User: The target is the SWIM zinc finger family protein from Lactiplantibacillus plantarum: MDWEDYFPTAIAERGYDYYLQGYVTDLKRTKTQITAMVTGTQDYGVVIDLANGDFHGGACECPYANSHPYCKHMAAVLCQATAADKPASPGLFECGVGP

The starting nanobody, numbered sequentially along its chain, is: QVQLQESGGGLVQAGGSLRLSCAASGTTFIPFYDGWYRQAPGKERELVAGIFSYGRAYYADSVKSRFTISRDNAKNTVYLQMNSLKPEDTAVYYCAAIYRDYDFEDYWGQGTQVTVSS

Folding the sequences together gives this model.
């Protein structure tokens, strides 16, 4: 699943950092959705919507999501959800998206 | 087993209002998340509005300020108040719920048709 093109680079990078720090918990993937909790100022719920197994938006409890479609918490969840599908090659920024 | 049933759809003129309801049965738990989604013919299903268990609401840009999601925990029912309706809001509307108590399994209703005539 390719998702990084939907996110501003800085947001995706902050999300990757959150994923590396282990801030994503309770991750569950179904046919239609991915859910997780992400540590921030407080714990935030994240729901990622899937269409035919591909990223199709989502929602987050964080204040940033009130005015922006994509946040670092969603990016962190996507990093963790895709890491097992295609292990990252060595590099600065690789969240389960292959080379 | 959890069952979701949408109601309140129908035919309405542009500029009008509708209130959709989604009643959950088969559980006493309050969901982690409720979402309203819609699908127009030939399009993929899209998020319209979501509400988390602590009451934080999320809205798609296309419906922001016109639609309001709310939840009545005593009735185990989530609502979508749709104001200032436009023909492009015409779709089948689905509710979804995700329950932490059921290992974050998602449940979906069968949908209710909303048709907005010009």
């Amino acid at each position: 699943m390719d998702w990084e093109d939907y996110f501003p680079t800085a947001i995706a990078e902050r999300g990757y950092d959150y994923y590396l720090q282990g801030y994503v918990t309770d991750l569950k993937r179904t046919k239609t959705q991915i859910t997780a909790m992400v540590t921030g100022t407080q714990d935030y719920g994240v729901v990622i919507d899937l269409a035919n197994g591909d990223f199709h938006g989502g929602a987050c409890e964080c204040p940033y999501a009130n005015s922006h479609p994509y946040c670092k918490h969603m990016a962190a969840v996507l990093c963790q959800a895709t890491a097992a599908d295609k292990p990252a090659s060595p590099g600065l920024f690789e969240c389960g998206v292959g080379p | 087993q959890v069952q979701l049933q949408e109601s309140g759809g129908g035919l309405v003129q542009a500029g009008g209002s509708l209130r959709l309801s989604c009643a959950a049965s088969g559980t006493t738990f309050i969901p982690f998340y409720d979402g309203w989604y819609r699908q127009a013919p030939g399009k993929e299903r899209e998020l319209v509005a979501g509400i988390f268990s602590y009451g934080r609401a999320y809205y798609a840009d296309s419906v922001k300020s016109r639609f309001t999601i709310s939840r009545d925990n005593a009735k185990n029912t989530v609502y979508l108040q749709m104001n200032s309706l436009k023909p492009e809001d015409t779709a089948v509307y689905y509710c979804a719920a995700i329950y932490r108590d059921y290992d974050f399994e998602d449940y979906w209703g069968q949908g209710t048709q909303v048709t907005v005539s010009s």

Expert: Every structure and change in binding described here comes from computation, not measurement.

User: Binder F32, in CDR1, rests against target M37 and G45. What does F32Y do?

Expert: Predicted binding is reduced, and the variant cannot be placed reliably. The added hydroxyl may fit poorly against this largely nonpolar patch.

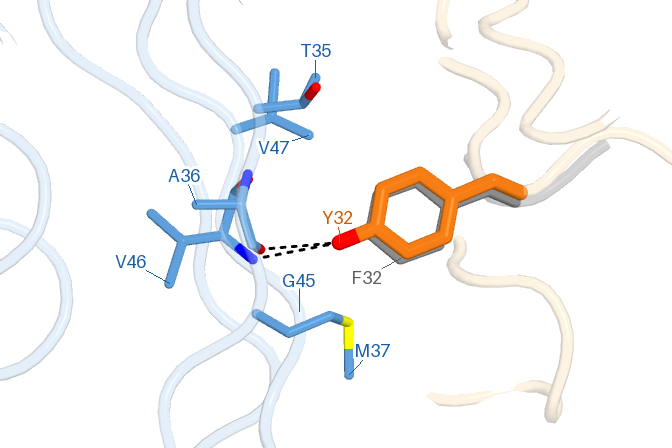
F32Y near target M37 and G45, with the old side chain gray, the new one orange and target residues blue. In every panel, a dashed line is a polar contact in that particular model; the text goes by what most predictions agree on, which may be fewer bonds.

User: Binder Y54, in CDR2, only grazes target E61. How about Y54R?

Expert: This improves predicted binding and becomes the baseline. R54 forms a salt bridge with E61 and a hydrogen bond to the target's D43 backbone, so a positive charge seems to suit this acidic spot. Elsewhere, binder R100 gains hydrogen bonds to target D26 and T35, while binder D103 and E105 lose their salt bridges to target K28.

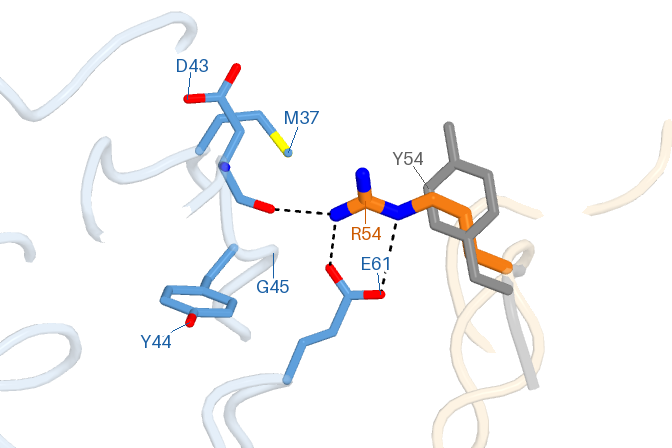
Y54R beside target D43 and E61.

User: And F32I/Y58M? F32 now lies against target T35, M37 and G45. Y58, in CDR2, covers target G58, A59 and A65 and hydrogen-bonds to the G58 and P69 backbones.

Expert: Predicted binding is sharply reduced, with no dependable pose. Both swaps remove an aromatic ring, and either could be responsible.

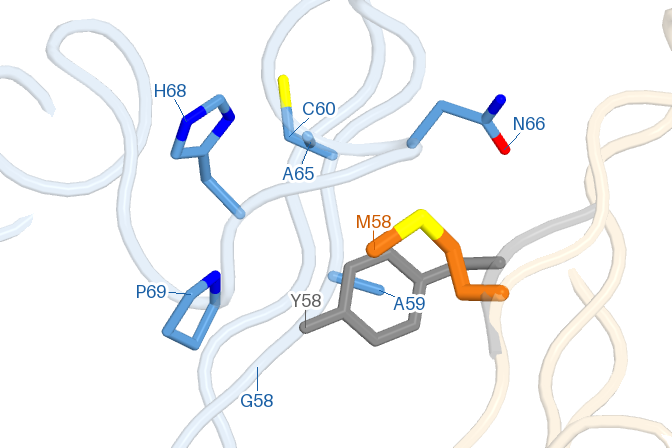
Y58M near target G58, A59, A65 and P69.

User: What if Y58M alone replaces that ring and its backbone bonds?

Expert: Predicted binding is essentially unchanged, so the baseline keeps Y58. Methionine still touches target A59 and A65, suggesting that the hydrogen bonds are dispensable. That points to F32I, alone or in combination, for the previous loss.

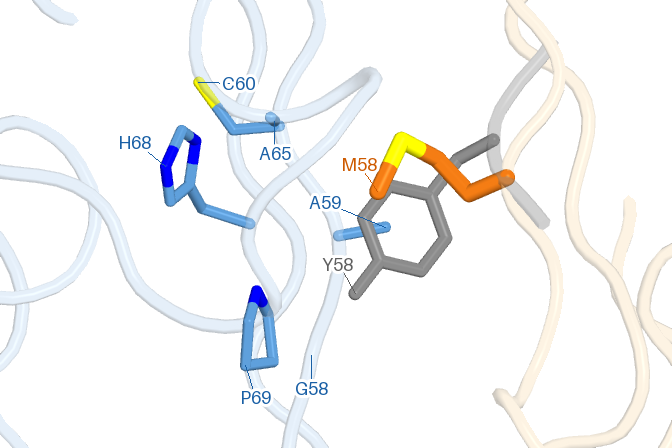
Y58M against target A59 and A65.

User: What about F52L/Y58W? Besides Y58 on the alanines, this changes CDR2's F52, which spans target G45, V47, A59, C60 and E61.

Expert: There is a large reduction in predicted binding, and no trustworthy pose emerges. Leucine may cover that broad surface poorly, but the pair doesn't separate the two effects.

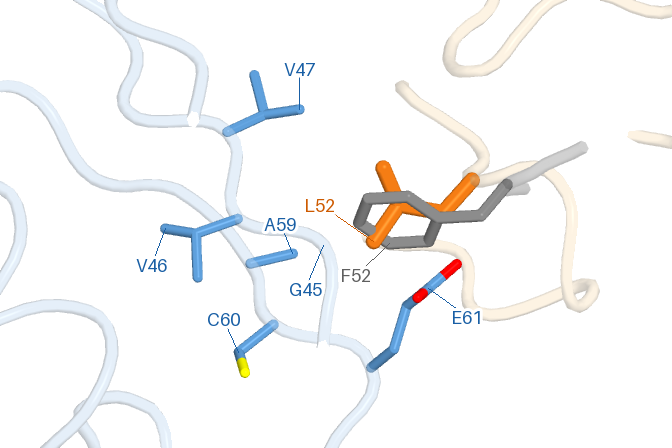
F52L over target G45, V47, A59, C60 and E61.

User: Binder R56, in CDR2, leans on target E61, and I98, in CDR3, on target Q33, T35 and V47. How does R56S/I98F fare?

Expert: Predicted binding is reduced. S56 still touches E61, but F98 keeps only T35, and binder F104 leaves target K28. The ring may fit badly, though losing a positive charge near E61 could also matter.

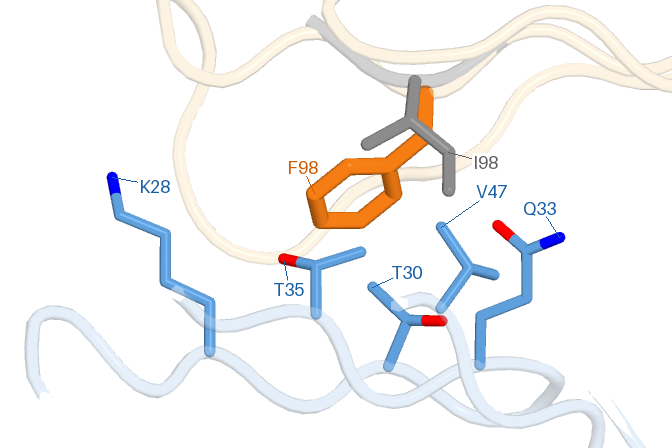
I98F near target Q33, T35 and V47.

User: R54L/R56K changes both arginines at target E61, including the one bonded to D43. What happens?

Expert: The pair reduces predicted binding. K56 gains hydrogen bonds to target N66 and the E61 and C62 backbones, but L54 hardly reaches E61. Binder R100 loses its hydrogen bonds as the salt bridges to target K28 return. Losing R54 is the likelier cause, since this largely reverses the effects of Y54R.

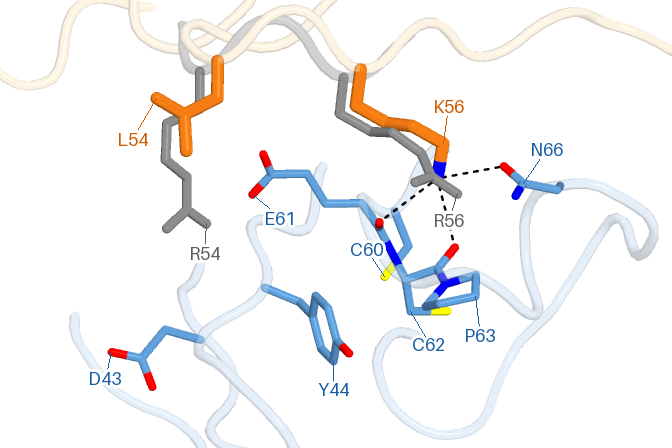
R54L/R56K around target D43, E61, C62 and N66.

User: Suppose F32D replaces the ring on target T35, M37 and G45?

Expert: Predicted binding is reduced. D32 makes no lasting contact, and binder R100 lets go of target D26 and T35. A short, charged side chain probably cannot substitute for the ring's nonpolar packing.

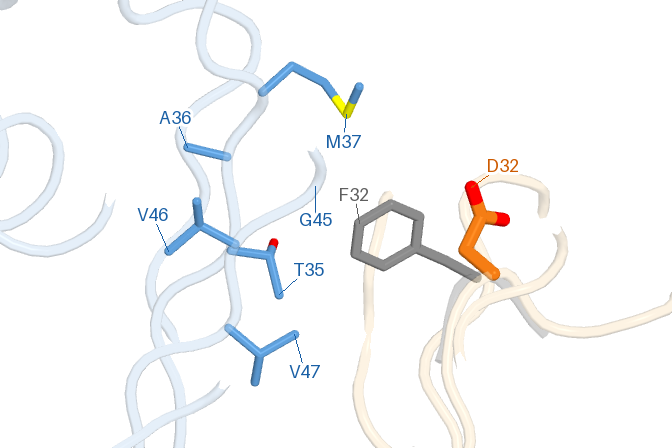
F32D near target T35, M37 and G45.

User: And F32L/R54L, with leucines replacing both that ring and the arginine at target D43 and E61?

Expert: Predicted binding is greatly reduced, and the placement is uncertain. The earlier variant with L54 kept its pose, so F32L plausibly adds to the damage, though it isn't isolated.

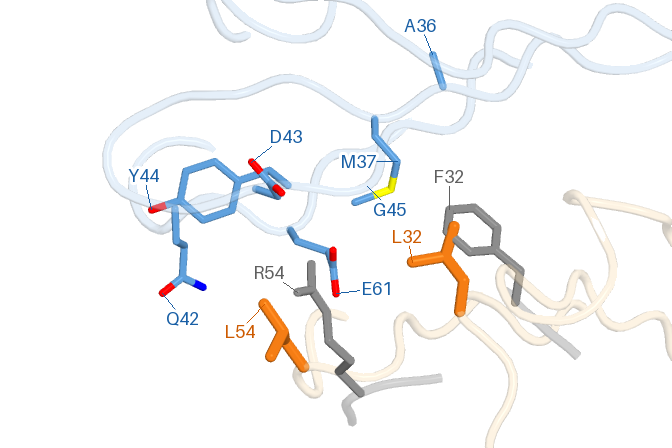
F32L/R54L near target M37, D43, G45 and E61.

User: What does F52T do to the contact across target G45, V47 and A59 to E61?

Expert: It reduces predicted binding steeply. T52 touches only A59 and the pose shifts, breaking contacts from binder F32, Y37 and R45 to target M37, D49 and H56, respectively. The large ring appears to seat the whole nanobody.

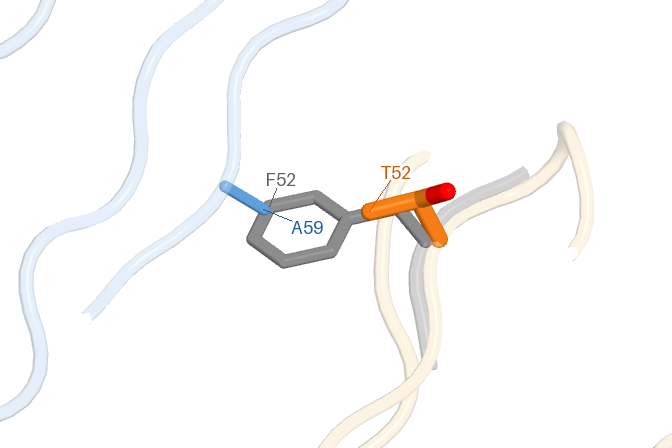
F52T near target A59, with the old binder laid onto the new pose.

User: Binder D106, in CDR3, nestles against target T30 and T32 and hydrogen-bonds to both. What about D106L?

Expert: Predicted binding is heavily reduced, leaving no reliable pose. Leucine is similar in size but its side chain cannot accept hydrogen bonds, which this threonine-bearing loop likely requires.

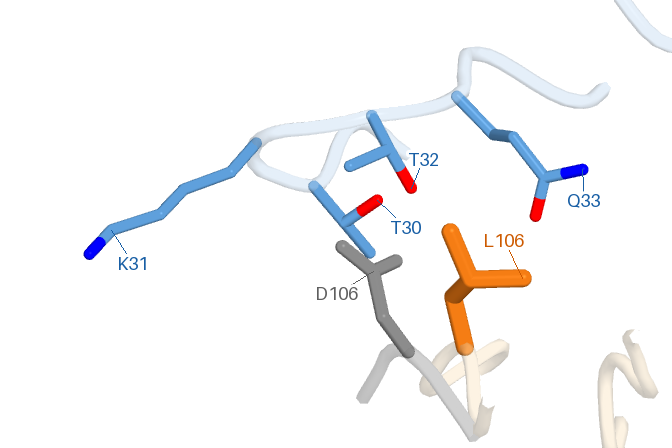
D106L near target T30 and T32, with the variant laid onto the earlier design's pose.

User: How about R56T/Y58W? R56 rests on target E61, while Y58 covers A59 and A65 and bonds to the G58 and P69 backbones.

Expert: Predicted binding is improved, and both swaps enter the baseline. T56 hydrogen-bonds to E61, which binder R54 now also lies against. W58 covers both alanines and bonds to the A65 backbone at the target's helix. Either swap may supply the gain. Since tryptophan fits here, F52L looks the likelier problem in F52L/Y58W.

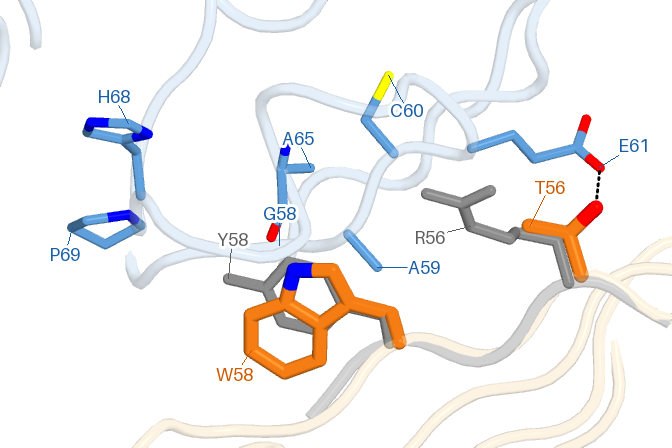
R56T/Y58W beside target A59, E61 and A65.

User: Binder Y33, in CDR1, touches target V47, and F104, in CDR3, lies along target K28, R29, T30 and T35. What comes of Y33R/F104L?

Expert: Predicted binding is reduced by a wide margin, and the pose is unresolved. A charge against nonpolar V47 could be costly, but the swaps' shares are unknown.

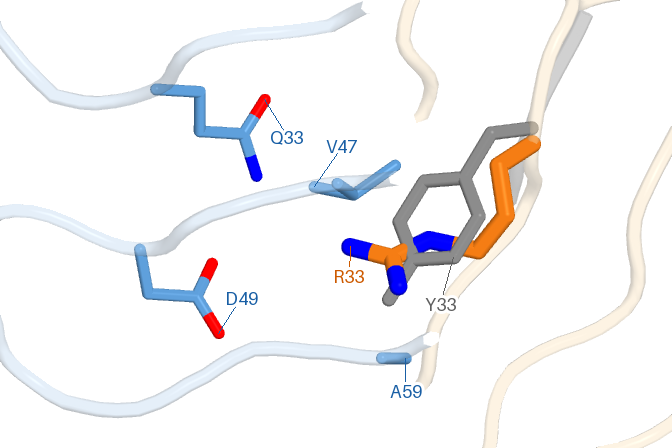
Y33R near target Q33, V47 and D49.

User: What about W58I/I98V, shrinking the residue on target A59 and A65 and the one on target Q33, T35 and V47?

Expert: Predicted binding stays about level, and the baseline stands. I58 retains only A59, and V98 only T35. The lost contacts seem to matter little, although the swaps could offset each other.

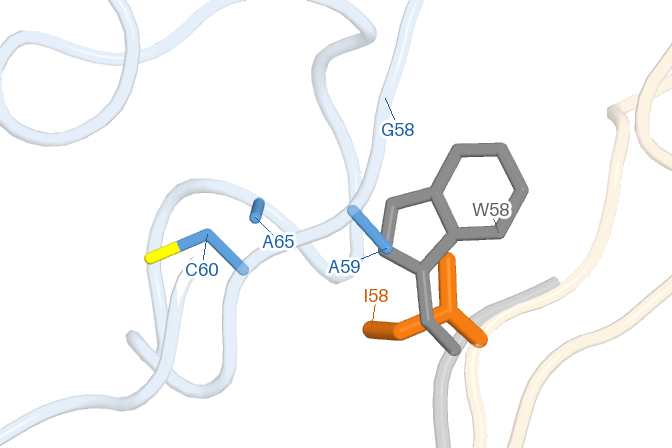
W58I near target A59 and A65.

User: Binder A57, in CDR2, just brushes target N66, and D106 bonds to target T30 and T32. How does A57K/D106E do?

Expert: Predicted binding is reduced. K57 remains peripheral, and E106 keeps both hydrogen bonds while also touching target Q33. Binder F32 loses target T35, and W58 loses its bond to target A65. The longer acid may nudge the binder, but the contacts give no clear cause.

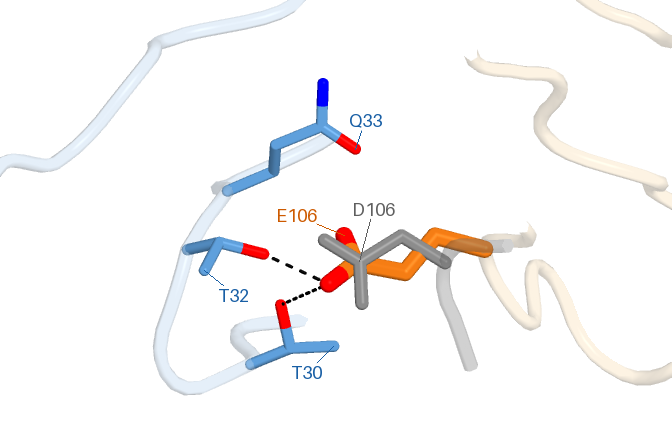
D106E beside target T30, T32 and Q33.

User: And F52S/F104Y? F52 covers target G45 to V47 and A59 to E61, and F104 lies along K28 to T30 and T35.

Expert: The reduction in predicted binding is large. In a different pose, S52 touches only A59, while Y104 moves to target M37, G45 and E61. Losing the F52 ring is the likely trigger, given F52T.

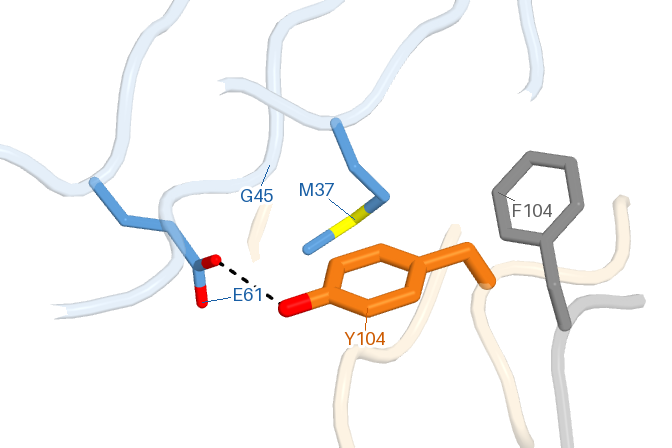
F104Y near target M37, G45 and E61, with the old binder laid onto the new pose.

User: What about I98Q/F104P? I98 contacts target Q33, T35 and V47, and F104 still lies along K28 to T30 and T35.

Expert: Predicted binding is improved, making this the baseline. Q98 hydrogen-bonds to Q33 and rests against T35, while P104 touches only K28. Binder D106 gains bonds to the target's K31 and T32 backbones, although binder R100 comes close to the like-charged K28. Glutamine may suit its polar neighbours and proline may steady CDR3, but neither is tested alone.

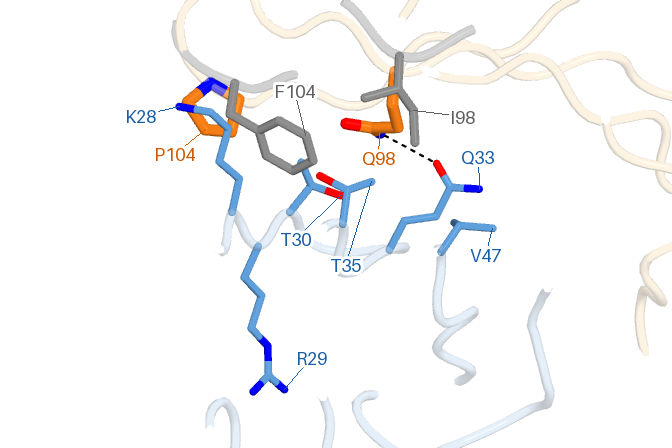
I98Q/F104P near target K28, Q33 and T35.

User: Which design is best overall?

Expert: The one carrying Y54R/R56T/Y58W/I98Q/F104P has far better predicted binding than the start, with a confidently modelled interface: QVQLQESGGGLVQAGGSLRLSCAASGTTFIPFYDGWYRQAPGKERELVAGIFSRGTAWYADSVKSRFTISRDNAKNTVYLQMNSLKPEDTAVYYCAAQYRDYDPEDYWGQGTQVTVSS

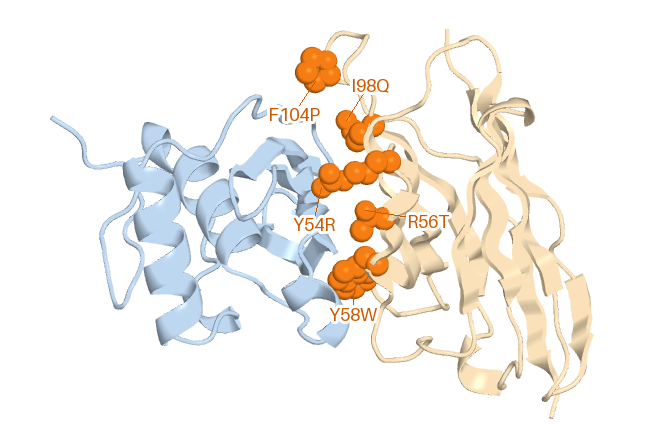
The final complex, with the target pale blue, the binder pale orange and side chains that differ from the start as orange spheres.

User: What does this target want from a binder?

Expert: The predictions favor phenylalanine at binder positions 32 and 52, lying across the target's strands around M37, G45 and A59. They also favor arginine at 54, facing target D43 and E61, and aspartate at 106, bonding to the target's T30 to T32 loop.

Position 58 tolerates several hydrophobic side chains over target A59. T56 with W58, and Q98 with P104, are favored as pairs. Binder Y37, E44, R45 and W108 supply framework contacts to target Q33, D49, H56 and T32, but are never varied.

The predictions argue against shrinking either phenylalanine, adding a hydroxyl or negative charge at 32, or putting leucine at 106. More tentatively, they disfavor leucine at 54 and arginine at 33.